Reshaping a nanobody for a Roadblock/LAMTOR2 domain

A lone tyrosine provides the only aromatic ring in a largely helical binding site on the Roadblock/LAMTOR2 domain-containing protein of Batrachochytrium dendrobatidis. All structures and outcomes described here were computed rather than measured.

Target sequence: MHISKMEEELKILLNNSMEDILAIVICDKDGVILLKATRPNFPEHALEPAFTASFILTSDQMMKAGFGKTTQIISASGQYCTIQWGVASLFLTLFATQNANMGMMIDIGKDLHSYVQNVSDSCDSCR

Starting nanobody: QVQLQESGGGSVQAGGSLRLSCVASGSTSIINRVDWYRQAPGKQRELVAGIKSDGGTNYGDFVKGRFTISRDNAKNTVYLQMDSLKPEDTAVYYCAATLLLSRYRGPAYWGHGTQVTVSS

Predicted structure:
């Protein structure tokens, strides 16, 4: 797996996307970031493993509560909106501006699932 | 970066067929969809057909079943099969790629075009 090539591709995607998209993070089941792309003014502390693993933790609690499999998590806060998905063995997070059109962000994130699947297929340790 | 190269254009008589090819190279994994556009002299560019990475297809209204878009993933090639060609199909045909994350911004990369000429 060529991490530097895949991160370059992700940066190309971000640079060609809507300005409301601030960052793209792909992490494994342990919350370790495999690939990321961020805009210059995006705060690095938002990428800490505890946050990037939050989909997994929330999904586990929803399953224990009997709600079934979590398909996506949408969070709106005072500074950012985020959308997270599980895709194959990996976890995708989009960070967006506070006022982003979340319907458009959902569409865009789902388009990216094929890329995340390719990353998963290329990463033996992620299977 | 992505590069697109069209081929398969040429001259044909009305009622004939041509198959256009668009070969993608470079960072092809970041492509969301490939479209064929055409532009005749003095006219605006118009969508002919498109194909998404998931296989979904769409066609311009004027196609009326005459053209078929398809894809060979192993060769990173998108095809446009054009049957029952008419003189009004005469145009330069362009291949264009829209990237992942850019569904609302349109194509980011364009080929140089291939001429299709249909004579009566």
């Amino acid at each position: 797996m060529h991490i530097s090539k895949m991160e370059e591709e992700l940066k190309i995607l971000l640079n060609n996307s809507m300005e409301d998209i601030l960052a793209i993070v792909i992490c494994d089941k342990d919350g370790v970031i495999l690939l990321k792309a961020t805009r210059p003014n995006f705060p690095e502390h938002a990428l800490e493993p505890a946050f990037t693993a939050s989909f997994i933790l929330t999904s586990d609690q929803m399953m224990k509560a009997g709600f079934g499999k979590t398909t996506q998590i949408i969070s709106a806060s005072g500074q950012y909106c985020t959308i997270q998905w599980g895709v194959a063995s990996l976890f995708l997070t989009l960070f967006a501006t506070q006022n982003a059109n979340m319907g458009m962000m959902i569409d865009i994130g789902k388009d990216l699932h094929s890329y995340v699947q390719n990353v998963s297929d290329s990463c033996d340790s992620c299977r | 970066q992505v590069q697109l190269q069209e081929s398969g254009g040429g001259s044909v008589q009305a009622g004939g067929s041509l198959r256009l090819s668009c070969v993608a190279s470079g960072s092809t994994s970041i492509i969301n969809r490939v479209d064929w556009y055409r532009q005749a002299p003095g006219k605006q560019r118009e969508l002919v057909a498109g194909i998404k990475s998931d296989g979904g297809t769409n066609y311009g209204d004027f196609v009326k079943g005459r053209f078929t878009i398809s894809r060979d993933n192993a060769k990173n090639t998108v095809y446009l099969q054009m049957d029952s060609l008419k003189p009004e199909d005469t145009a330069v045909y362009y291949c264009a790629a829209t990237l992942l994350l850019s569904r609302y911004r349109g194509p980011a990369y364009w080929g140089h075009g291939t001429q299709v000429t249909v004579s009566s």

The nanobody's CDR3 loop laid Leu99, Leu100 and Leu101 around target Leu13, while its Arg103 and Tyr104 met target Asp111 and Asp107. CDR1 lay by target Glu9. Each candidate was built on, and compared with, the best design so far, called the template. Mutated residues always belong to the binder.

The first candidate combined Leu101Tyr, Arg103Lys and Tyr109His in CDR3. Leu101 had sat among target Leu13, Ser17, Ile24, Ile108 and Leu112, Arg103 had formed a salt bridge with target Asp111, and Tyr109 had grazed target Ile12. Predicted affinity declined steeply from the template. No reliable pose emerged; tyrosine may have crowded the pocket, but its effect was not isolated.

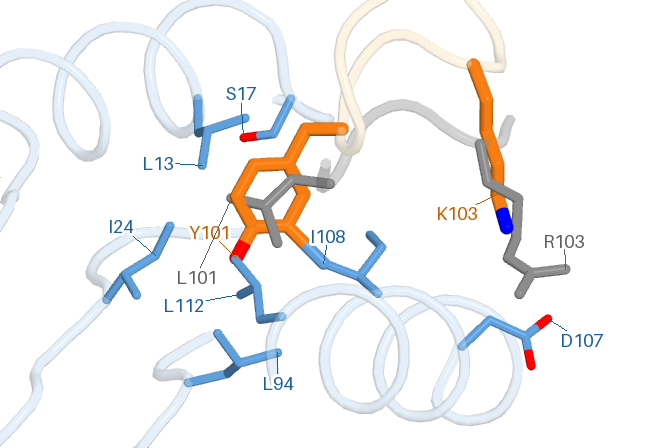
Leu101Tyr and Arg103Lys near target Leu13, Asp107 and Ile108, with old side chains gray, new ones orange and target residues blue. Each close-up shows one of several predicted models, with close polar atoms joined by dashes; the description keeps to bonds found in a majority of the models.

Ser29Leu replaced a CDR1 serine that had hydrogen-bonded to target Glu9. The variant was predicted to gain affinity and became the template. Leu29 rested against target Tyr115 and Asn118, while binder Ser27 took up a hydrogen bond to Glu9. The loop probably gained nonpolar packing without leaving the acid unpartnered.

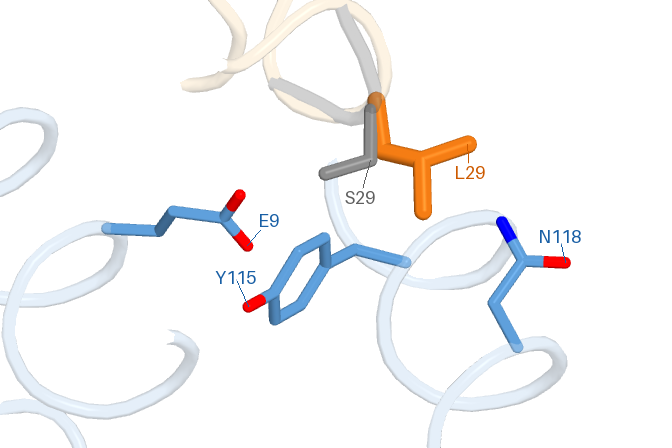
Ser29Leu with target Glu9, Tyr115 and Asn118.

Ser102Leu and Tyr109Phe removed two CDR3 hydroxyls. Ser102 had hydrogen-bonded to the backbone of target Asn16, and Tyr109 had only brushed target Ile12. With both applied, modelled binding was greatly reduced. The nanobody could not be placed with confidence, so the loss of the serine's bond is only a possible cause.

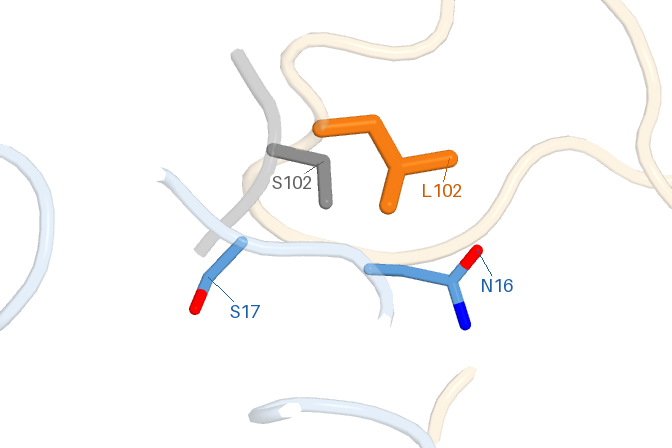
Ser102Leu beside target Asn16 and Ser17.

Next came Leu29Met, Leu99Ile and Leu100Gly. On the target, Leu29 had touched Tyr115 and Asn118, Leu99 had touched Leu13 and Asn16, and Leu100 had covered Leu13, Asp111, Leu112 and Tyr115. Computed affinity fell far below the template's. There was no dependable pose, though altering three packing residues, one to flexible glycine, plausibly loosened the loops.

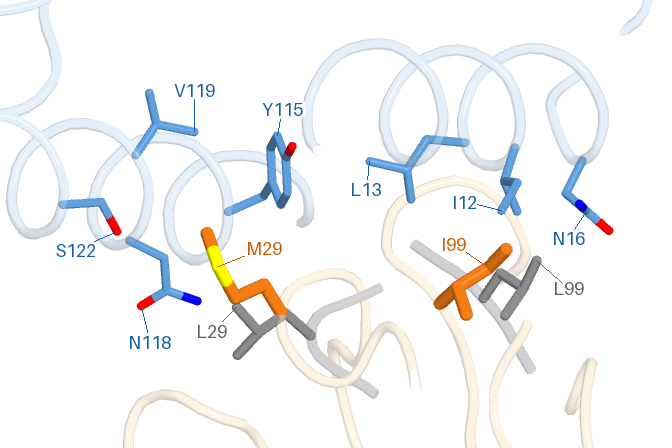
Leu29Met and Leu99Ile near target Leu13, Asn16, Tyr115 and Asn118.

Tyr104Phe took the hydroxyl from a CDR3 ring that had lain against target Met104, Asp107 and Ile108 and hydrogen-bonded to Asp107. This candidate was expected to lose affinity. Phe104 kept no stable contact, and binder Ser102 lost its bond to target Asn16. The hydroxyl apparently held the ring in place.

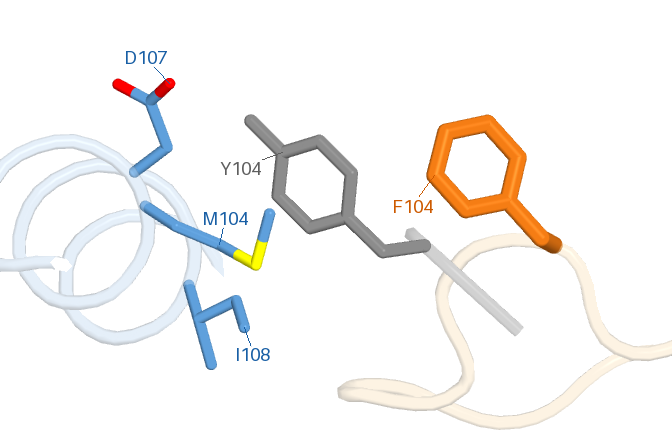
Tyr104Phe with target Met104, Asp107 and Ile108.

Ser27Asp changed the CDR1 serine now hydrogen-bonded to target Glu9. With it applied, predicted binding was reduced. Asp27 brought a negative charge close to that glutamate, and binder Leu29 and Ile30 lost contact with target Asn118 and Tyr115, respectively. Repulsion probably shifted the loop.

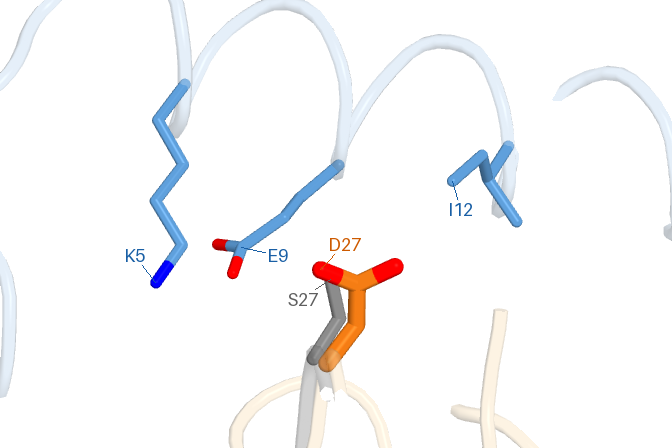
Ser27Asp near target Lys5, Glu9 and Ile12.

Asn32Lys lengthened a CDR1 residue that had scarcely reached target Asp111. The prediction was a decline in affinity. Lys32 formed a salt bridge with Asp111, but binder Leu99 came away from target Asn16, and binder Leu100 from target Asp111 and Leu112. The new charge pair seemingly cost more in packing than it returned.

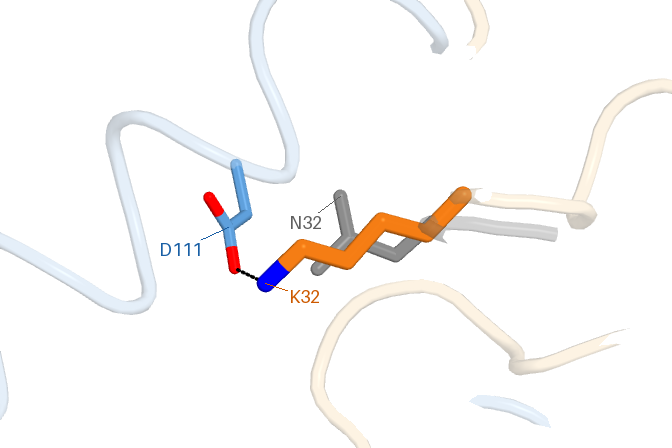
Asn32Lys beside target Asp111.

Leu29His put a polar ring where leucine had met target Tyr115 and Asn118. The variant was computed to lose affinity. His29 kept the Tyr115 contact and hydrogen-bonded to target Glu9, but left Asn118, and binder Ile30 lost target Ile12. As with serine, bonding to the acid seemed less useful here than leucine's packing.

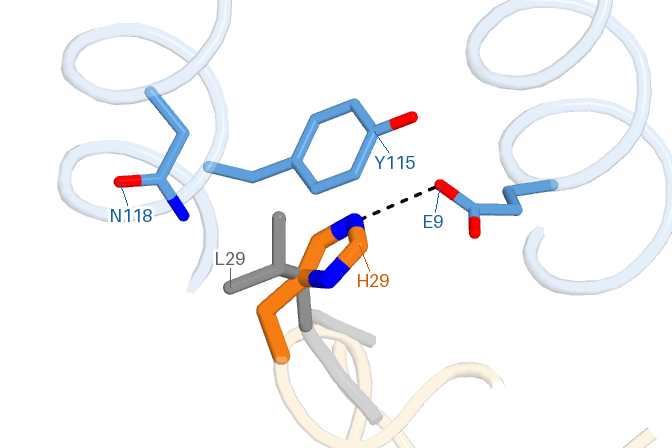
Leu29His with target Glu9, Tyr115 and Asn118.

Leu99Ala shortened the CDR3 side chain lying on target Leu13 and Asn16. Modelled binding was sharply reduced. Ala99 hardly reached Leu13, and binder Ile30 lost target Ile12 and Tyr115, although binder Asn32 and Lys52 gained polar contacts with target Asp111. Leu99 may therefore have helped seat CDR1 as well.

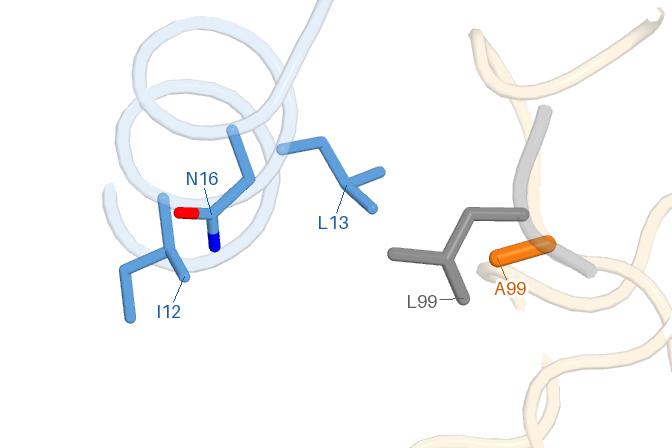
Leu99Ala near target Ile12, Leu13 and Asn16.

Leu101Phe was paired with Arg105Lys in CDR3. Leu101 had contacted target Leu13, Ser17, Ile24 and Leu112, while Arg105 had touched target Ser17 and bonded to the target's Asn16 backbone. Predicted affinity showed a large decline. Phe101 additionally reached target Ile108 and Asp111, but Lys105 held no lasting contact, and binder Leu100 and Arg103 lost some packing. Either crowding by the ring or loss of the arginine could have been responsible.

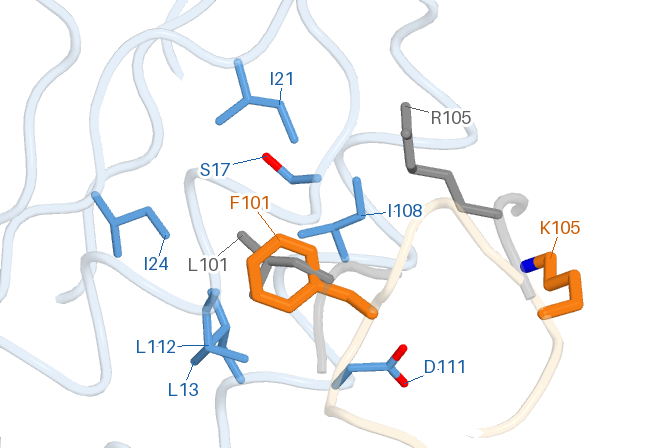
Leu101Phe and Arg105Lys with target Leu13, Ser17, Ile24 and Leu112.

Leu29Thr, Leu101Phe and Ser102Arg replaced, in turn, the residues on target Tyr115 and Asn118, in the pocket by target Ile24, and bonded to the target's Asn16 backbone. The variant was expected to lose much of its affinity. It yielded no trustworthy pose, so contacts could not explain the result.

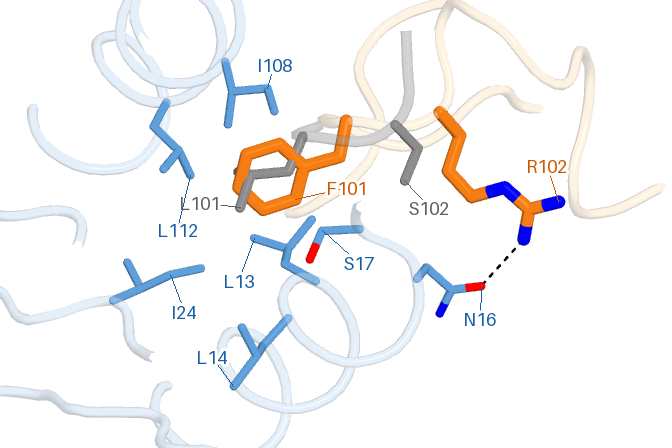
Leu101Phe and Ser102Arg near target Leu13, Asn16, Ser17 and Ile24.

Ser27Trp and Arg105Phe put aromatic rings in place of the hydrogen-bond partners of target Glu9 and the target's Asn16 backbone. With these applied, computed binding was far weaker. The complex had no convincing arrangement; bulky rings may suit these polar edges poorly, though neither was tested alone.

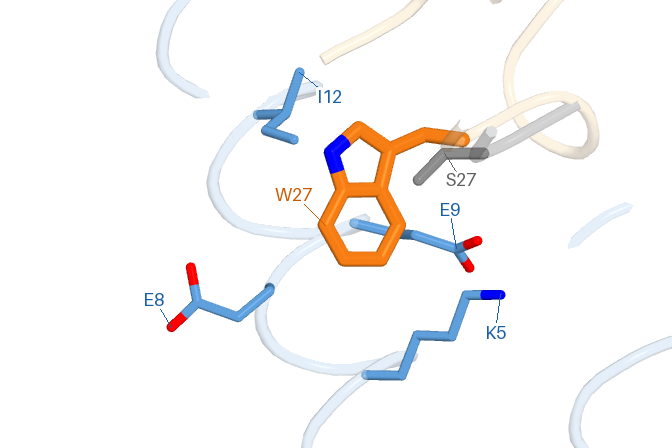
Ser27Trp with target Lys5, Glu8, Glu9 and Ile12.

Leu100Ala came with Arg105Gln. Leu100 had spanned target Leu13, Asp111, Leu112 and Tyr115, and Arg105 had engaged target Asn16 and Ser17. Predicted affinity improved, and this candidate became the template. Ala100 touched only target Leu112, Gln105 lay on target Met18, and binder Leu101 exchanged target Ser17 for Leu94. The pair perhaps let Leu101 settle deeper into its pocket, but neither mutation could be credited separately.

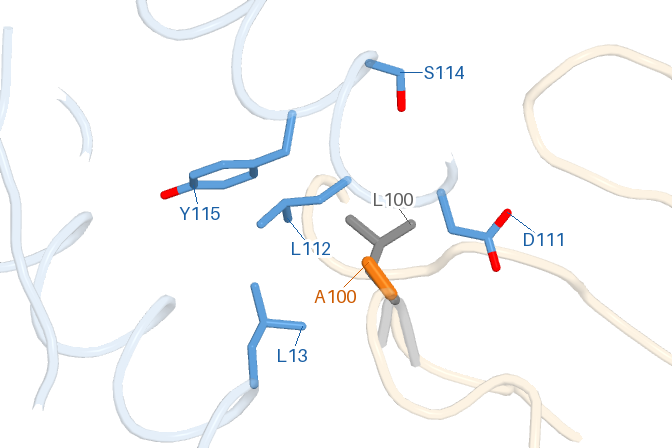
Leu100Ala among target Leu13, Asp111, Leu112 and Tyr115.

Leu29Ser and Gln105Arg restored two starting residues, where Leu29 had met target Tyr115 and Asn118 and Gln105 had met target Met18. The variant was predicted to lose a great deal of affinity. Ser29 bonded to target Glu9 and still touched Tyr115, Arg105 bonded to the backbone of target Asn16 and Ser17, and binder Leu101 moved from target Leu94 back to Ser17. The added hydrogen bonds apparently could not make up for lacking leucine at both positions 29 and 100.

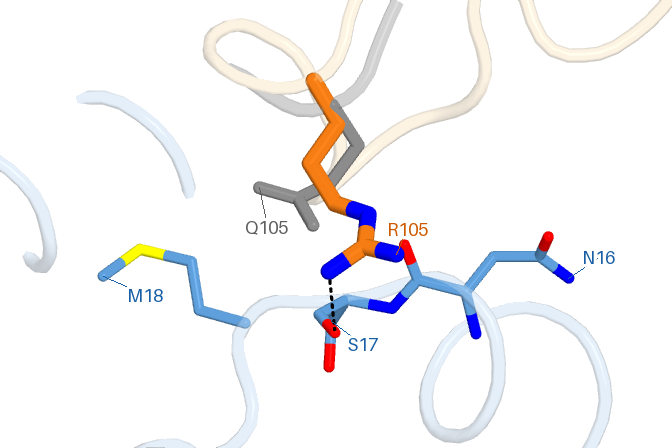
Gln105Arg beside target Asn16, Ser17 and Met18.

Leu99Glu and Gln105Arg introduced charges at residues that had rested on target Asn16 and Met18, respectively. Modelled binding was greatly reduced. No pose was reliable, but an acid at a position suited to nonpolar packing was a plausible cause.

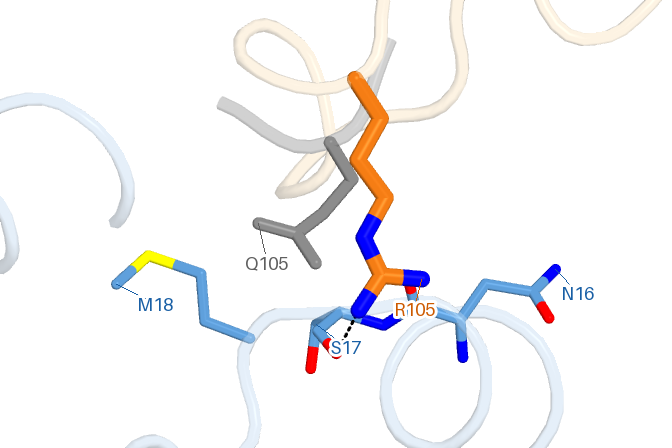
Gln105Arg with target Asn16, Ser17 and Met18.

Ala100Leu was combined with Tyr104Asn. Ala100 had touched target Leu112, while Tyr104 had covered target Met104 and Ile108 and bonded to target Asp107. Computed affinity dropped far below the template's. Asn104 made no persistent contact, Leu100 only skimmed target Leu13, Asp111 and Tyr115, and binder Leu101 lost target Ile24 and Leu94. Given the Tyr104Phe result, removing the tyrosine probably contributed.

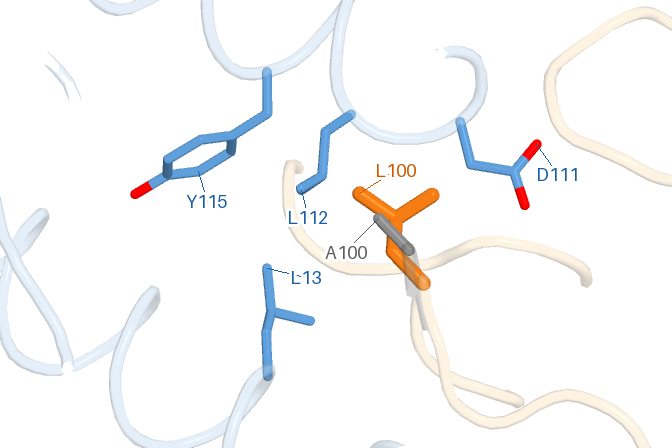
Ala100Leu near target Leu13, Asp111, Leu112 and Tyr115.

Ala100Leu, Leu101Thr and Gln105Arg were applied together. Ala100 had touched target Leu112, Leu101 had sat among target Leu13, Ile24, Leu94, Ile108 and Leu112, and Gln105 had lain on target Met18. The variant was predicted to gain affinity and became the template. Thr101 hydrogen-bonded to the backbone of target Leu13 while fitting against target Leu13, Ser17, Ile108 and Leu112. Leu100 covered target Asp111, Leu112 and Tyr115, and Arg105 bonded to the target's Ser17 backbone. Because two mutations were reversions, this candidate differed from the earlier Ser29Leu template only by Leu101Thr, which isolated the threonine's benefit in that setting. Its small size and hydroxyl probably suited a nonpolar pocket with an accessible backbone group.

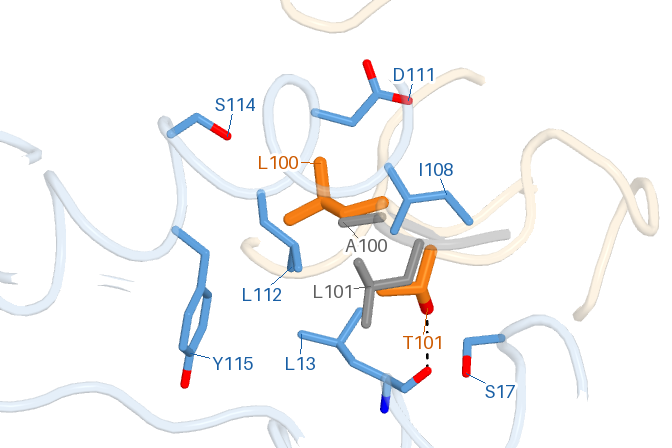
Leu101Thr and Ala100Leu with target Leu13, Ser17, Ile108, Leu112 and Tyr115.

That candidate was the best overall. It carried just Ser29Leu and Leu101Thr, had a confidently modelled interface, and was predicted to bind far better than the starting nanobody.

Final nanobody: QVQLQESGGGSVQAGGSLRLSCVASGSTLIINRVDWYRQAPGKQRELVAGIKSDGGTNYGDFVKGRFTISRDNAKNTVYLQMDSLKPEDTAVYYCAATLLTSRYRGPAYWGHGTQVTVSS

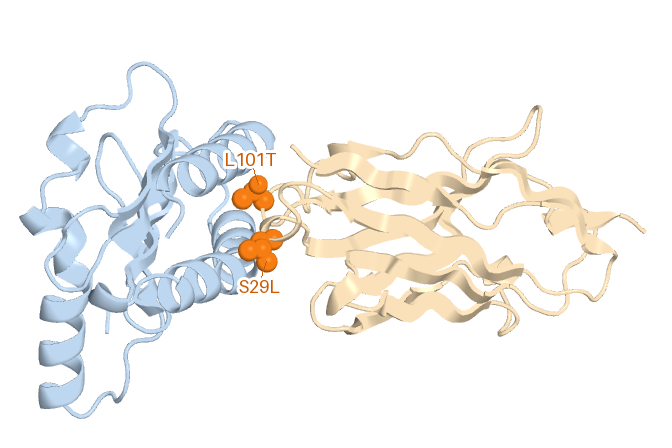
The final complex, with the target pale blue, the binder pale orange and the Ser29Leu and Leu101Thr side chains as orange spheres.

For this target, the predictions favored an interface carried by CDR3, with Leu99 against target Asn16, Leu100 over target Leu112 and Tyr115, and a small hydrogen-bonding threonine at position 101 beside target Leu13. Alanine at 100 was favored only alongside Gln105 and Leu29. Around that core, they favored binder Tyr104 and Arg103 facing target Asp107 and Asp111, and binder Ser102 and Arg105 along target Asn16 and Ser17. In CDR1, they preferred a small neutral hydrogen-bond donor at 27 for target Glu9, with nonpolar Leu29 and Ile30 toward target Asn118 and Tyr115.

The predictions argued against an acid at binder position 27, polar replacements for Leu29, a lysine at 32, shortening Leu99 and removing the Tyr104 hydroxyl. Aromatic rings at 27, 101 or 105 and larger residues at 102 also fared poorly, although these were seen only together with other mutations.